Side-chain swaps in a nanobody against a bacterial AIG2-like protein

The target is a bacterial gamma-glutamylcyclotransferase AIG2-like domain-containing protein: MQRLFVYGSLGPGRPNEHLMQKIGGQWQAASLRGRLLEKGWGAGMGFPGLAIDADGEEIHGHVFVSDRLAEHWPALDEFEGSEYRRVATRVTLADGAQVDAYVYALRD

The starting binder is a 112-residue nanobody (VHH): EVQLVESGGGLVQAGGSLRLSCVASGITSGLDRAAWYRQPPGNERDWVATIVRSFELEADSVKGRFTVSRDNAKNTLYLQMNSLEPEDTATYYCWDMKRMIWGQGTLVTVSS

Backbone model:
């Protein structure tokens, strides 16, 4: 899977975007359903963590698309740390199309 | 309170080398997600290099010349800068990616 949904500090224009810039890829606006909680290491700095929830609110973010993600998953997993886990989900693009993507969501 | 203090900047001739240090204080969990940025005079801050636990990444403009490293026992981040060029002149900043804090900066001037 060559897609990562980003809703926090790695996103376009956000403080840690340089990590994604080094991987190299393209951004597409997207959303998924869930809840943003004041949990995770970034919450106190305005980057709450995600709990995926089909009955939740619409969470706007971006999908990062890159053939190079496969070689960088270990680095991204280490960056996010043990409070998050990488899970597969479906996200909605700006044109309404649904695609598969990974997302870092709060570990239960 | 977490604070980052950079050192090692100064005046150096083109082709020379410098080693920058960034010492973190007030940290209990280490400096394991950190980066170097630089701000050339009159310009915005540019990303230079990042270290995330087991991985090091460098911007293409410095690849092969700059090396980021870390000593976890000392909570210190390093930037080894070799083959310096006048275009490398900037204030160099340490960035803690997890806590989203900047150091005060250290000035590097490369003369021809």

The site comprises target residues H18, L19, K22, H72, P74, A75, E78, F79 and E80 in helices, and S9, P15, N16, W41, M45, F47 and G81 in loops. Numbering is sequential along each chain, without an antibody scheme.

All structures and binding effects here come from computation rather than measurement. Each trial swaps binder residues in the incumbent, the best design so far. The starting binder has no reliably modelled position on the target.

1. Problem: How does E58L/W95K, in CDR2 and CDR3, bind compared with the incumbent? Solution: It is predicted to bind more weakly and is dropped. An acid and a large aromatic ring go together, and without a dependable pose neither loss can be singled out.

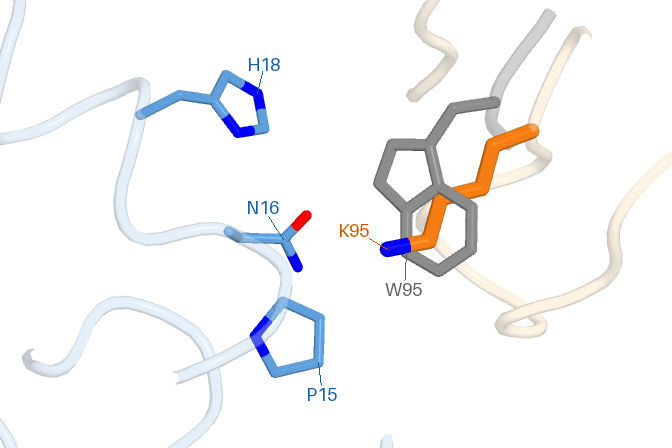
W95K near target P15, N16 and H18, with the old side chain gray, the new one orange and target residues blue. Only one of the repeated predictions is pictured each time, with dashes for its possible hydrogen bonds; the text counts only contacts that most of the models share.

2. Problem: Would K98R, in CDR3, hurt how the binder sticks? Solution: No, it is predicted to have no real effect, so K98 stays. The positive charge is conserved, and the binder's placement remains uncertain.

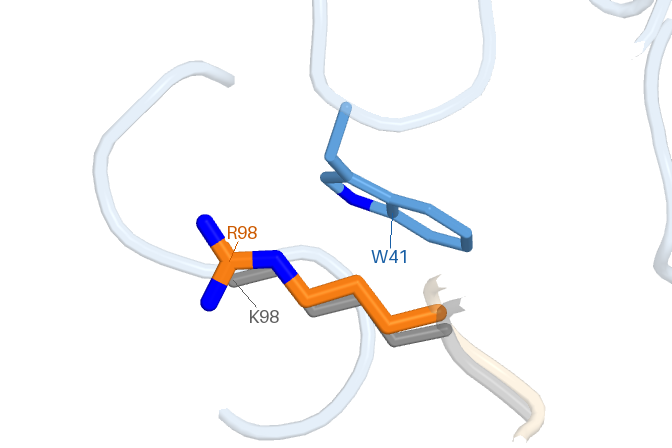
K98R beside target W41.

3. Problem: Is F55W, in CDR2, a gain-of-affinity swap? Solution: No, computed affinity is about the same, and F55 stays. The larger ring does not settle the binder into a clear pose.

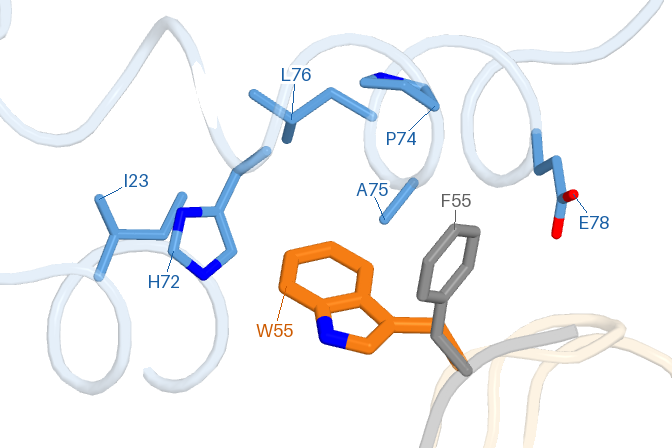
F55W among target H72, P74, A75 and E78.

4. Problem: Is L57I, in CDR2, likely to make the binder stickier? Solution: No, little change is expected, and L57 remains. The swap only moves a branch in a hydrophobic side chain, and neither version docks convincingly.

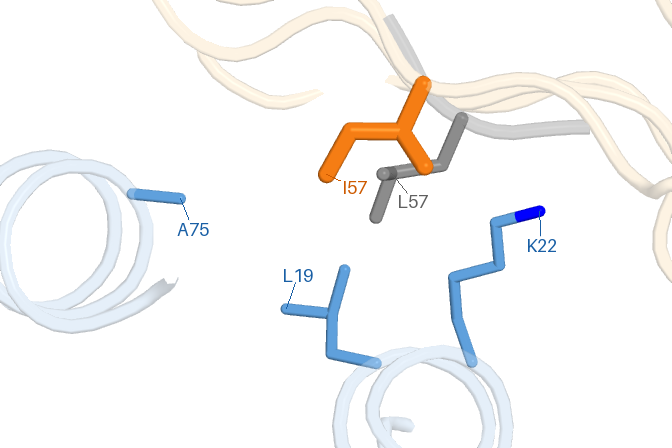
L57I near target L19, K22 and A75.

5. Problem: Would M100K, in CDR3, tighten or loosen the grip? Solution: It is predicted to loosen it and is discarded. Charging a hydrophobic position may be costly, though there are no trustworthy contacts to confirm this.

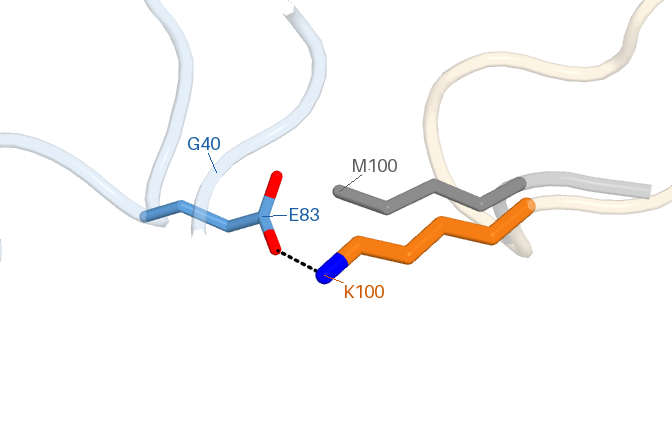
M100K near target G40 and E83, with the old binder laid onto the new pose.

6. Problem: How does E58D, in CDR2, bind compared with the incumbent? Solution: Modelled binding is much the same, so E58 stays. Shortening the acid by one carbon leaves the pose unresolved.

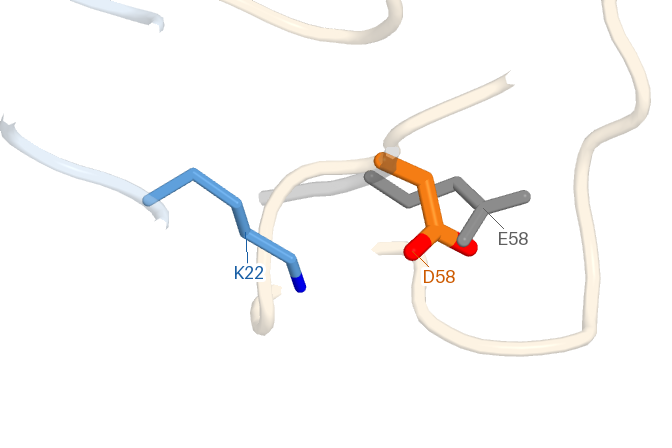
E58D beside target K22.

7. Problem: Would T50N, in CDR2, hurt binding? Solution: Yes, it is predicted to hurt, and T50 is retained. A small, branched alcohol becomes an amide, but the poses are too uncertain to explain the loss.

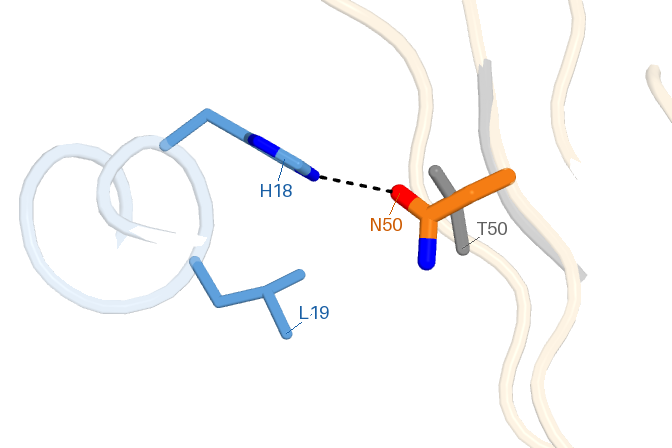
T50N near target H18 and L19, with the old binder laid onto the new pose.

8. Problem: Is F55R/M97I, in CDR2 and CDR3, a gain-of-affinity pair? Solution: No, it reduces predicted affinity and is dropped. One swap trades a ring for a charge, the other a flexible chain for a branched one. With no reliable pose, either could be responsible.

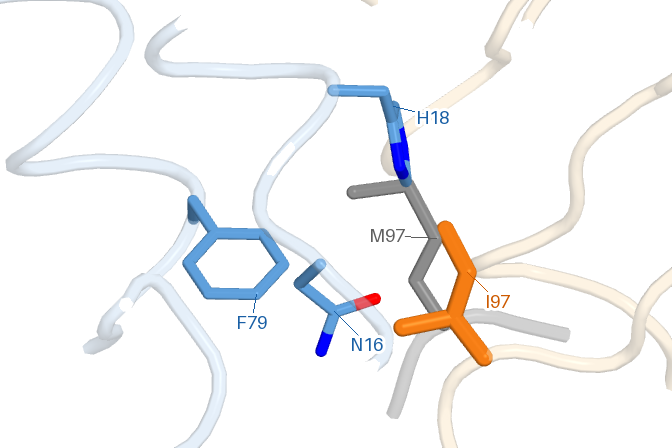
M97I near target N16, H18 and F79.

9. Problem: Is F55Y/E58D, both in CDR2, likely to make the binder stickier? Solution: Yes, it is predicted to be stickier and becomes the incumbent. A well-defined pose emerges, with binder Y55 resting against target P74, A75 and E78. Binder D58 makes a salt bridge and a backbone hydrogen bond with target K22. Since E58D alone changes little, the tyrosine probably matters, by itself or together with the shorter acid. Its hydroxyl may suit this partly polar helix surface.

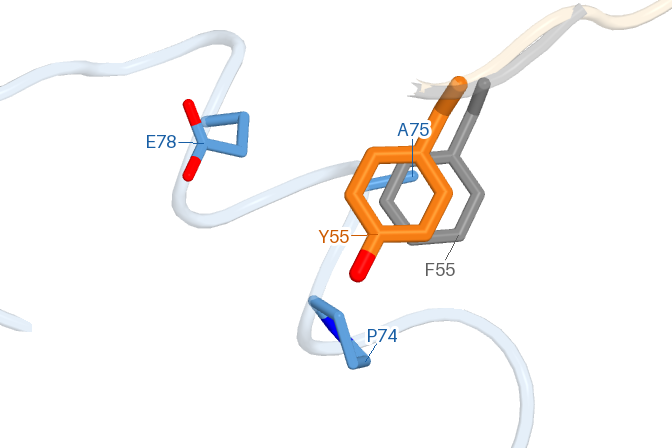
F55Y against target P74, A75 and E78.

10. Problem: Would K98R tighten or loosen this incumbent's grip? Solution: It is predicted to tighten it and is carried forward. Both side chains lie against target W41, so the contacts do not explain the gain, although arginine's flat guanidinium group often suits aromatic rings. The contrast with trial 2 suggests that the benefit depends on an already settled interface.

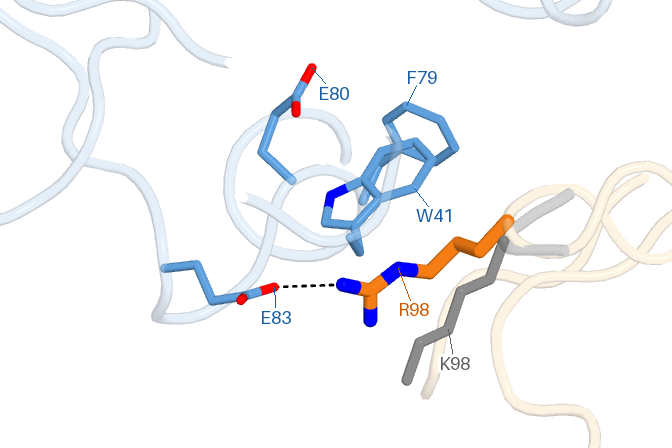
K98R among target W41, F79, E80 and E83.

11. Problem: How does M97Y, in CDR3, bind compared with the incumbent? Solution: It is predicted to bind far more weakly and is rejected. Binder M97 nestles among target N16, H18 and F79, with a backbone hydrogen bond to N16. With tyrosine the pose becomes unreliable, perhaps because a rigid ring cannot fit where methionine bends.

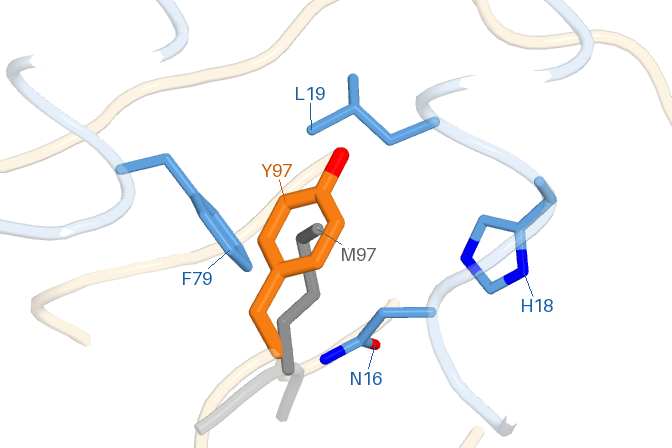
M97Y among target N16, H18, L19 and F79.

12. Problem: Would Y55L, in CDR2, hurt how the binder sticks? Solution: No, no real effect is expected, and Y55 stays. In the incumbent, Y55 hydrogen-bonds to target H72 and touches A75, whereas leucine meets target A75, E78 and F79 in a shifted pose. Binder R33 exchanges its bond to the target E78 backbone and packing on F79 for a bond to the E80 backbone and packing on W41. Binder S54 gains a backbone hydrogen bond to target E78, while binder Y37 loses its bond to target H18. The gains and losses appear to cancel.

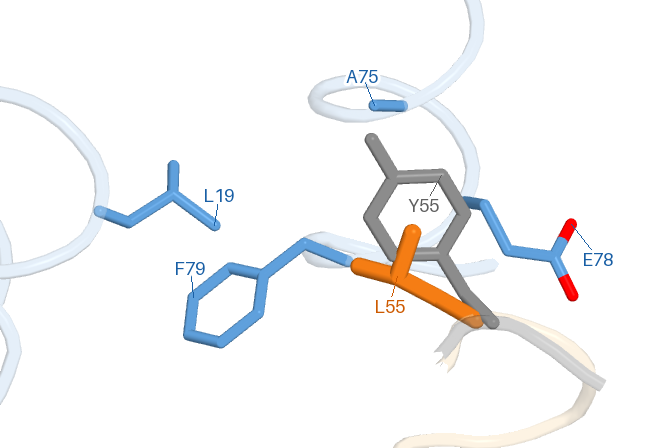
Y55L near target L19, A75, E78 and F79, with the old binder laid onto the new pose.

13. Problem: Is Y55G/R99K, in CDR2 and CDR3, a gain-of-affinity pair? Solution: No, computed affinity falls sharply, and the pair is discarded. The binder loses its defined pose. Glycine removes the ring that meets target H72 and A75, whereas binder R99 only grazes target M45. That makes Y55G the likelier cause, though neither swap is tested alone.

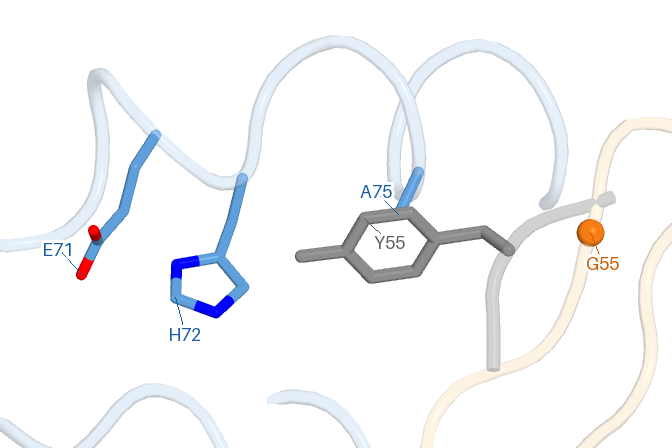
Y55G near target E71, H72 and A75.

14. Problem: Is R33H, in CDR1, likely to make the binder stickier? Solution: Yes, it is modelled as stickier and is kept. Arginine hydrogen-bonds to the backbone of target E78 and F79 and leans on F79. Histidine keeps the E78 bond and the packing but gives up the F79 bond. The contacts alone do not explain the gain, but a shorter, less flexible side chain may cost less to hold in place.

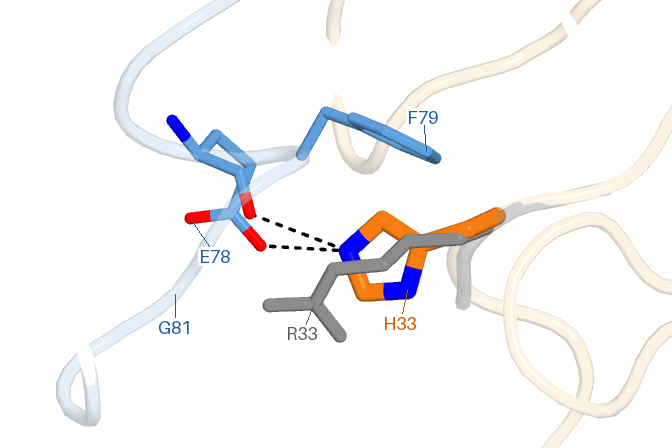
R33H beside target E78, F79 and G81.

15. Problem: Would R53G, in CDR2, tighten or loosen the grip? Solution: It is predicted to tighten it and joins the incumbent. Arginine's packing and salt bridge with target E78 disappear, and glycine hardly reaches that residue. However, binder S54 gains a backbone hydrogen bond to E78, and binder V52 moves its contact from target E78 to L19. Glycine may let the loop settle in a way that outweighs the lost charge pair.

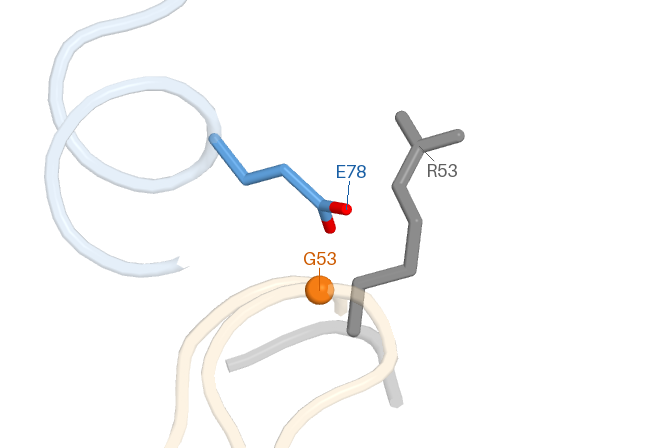
R53G beside target E78.

16. Problem: How does L57F, in CDR2, bind compared with the incumbent? Solution: It is predicted to bind more tightly and is adopted. Leucine touches only target K22, while phenylalanine spans L19, K22, H72 and A75, although binder V52 loses its contact with target L19. The ring probably fills space that leucine, or the isoleucine of trial 4, is too small to cover.

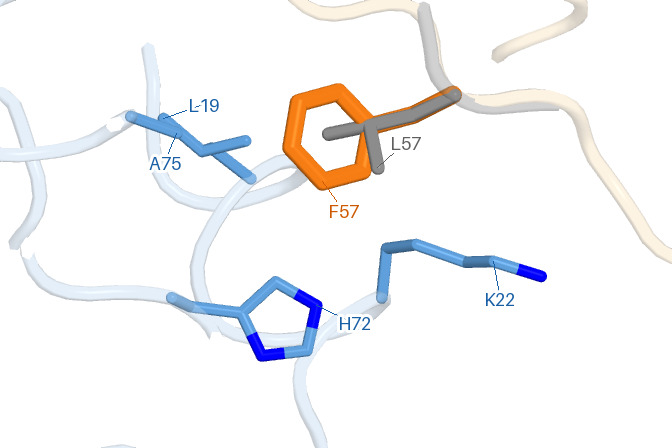
L57F among target L19, K22, H72 and A75.

17. Problem: Would R99L, in CDR3, hurt binding? Solution: No, predicted binding is about the same, so R99 remains. Either side chain merely brushes target M45. Binder H33 gains packing on target E78, and binder M100 on target S9, while binder S54 loses its backbone bond to E78, apparently an even trade.

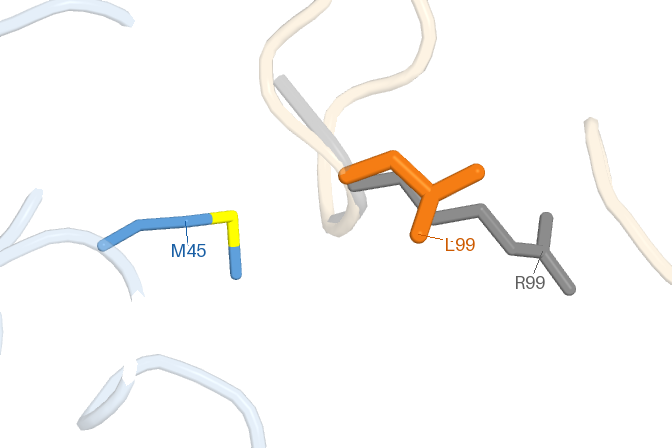
R99L beside target M45.

The best design carries R33H/R53G/F55Y/L57F/E58D/K98R, has a confidently modelled interface and is predicted to bind far better than the start: EVQLVESGGGLVQAGGSLRLSCVASGITSGLDHAAWYRQPPGNERDWVATIVGSYEFDADSVKGRFTVSRDNAKNTLYLQMNSLEPEDTATYYCWDMRRMIWGQGTLVTVSS

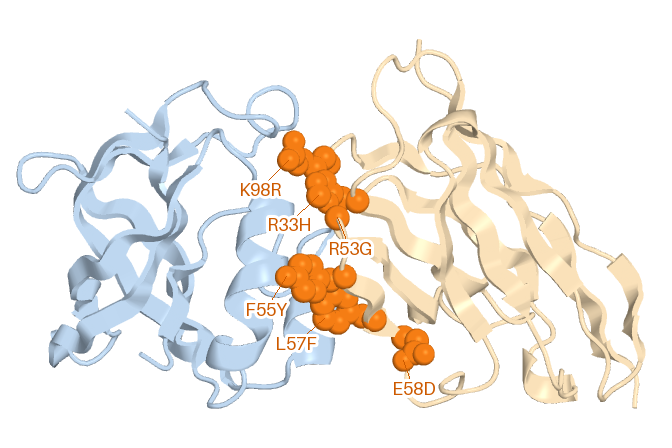
The final complex, with the target pale blue, the binder pale orange and side chains that differ from the start as orange spheres.

What does this target want from a binder? The predictions favor substantial CDR2 side chains against its helices: phenylalanine at binder position 57 across target L19, K22, H72 and A75, and tyrosine at 55 by target P74, A75 and E78, with leucine a comparable alternative at 55. Near target E78 and F79, they prefer binder H33 and G53 to arginines, with hydrogen bonds involving the backbone. Target K22 takes a backbone hydrogen bond with binder D58 and, in the final model, a salt bridge with binder D60. Target H18 is held by binder Y37, W47 and T50.

In CDR3, the predictions favor flexible M97 against target N16, H18 and F79, R98 against target W41 and F79, and hydrophobic M100 against target M45 and F47. Binder W95 meets target P15 and N16, while position 99 appears peripheral. They disfavor tyrosine at binder position 97 and, in the starting design, lysine at 100 and asparagine at 50. Glycine or arginine at 55, isoleucine at 97, leucine at 58 and lysine at 95 are also suspect, though only on the evidence of paired swaps.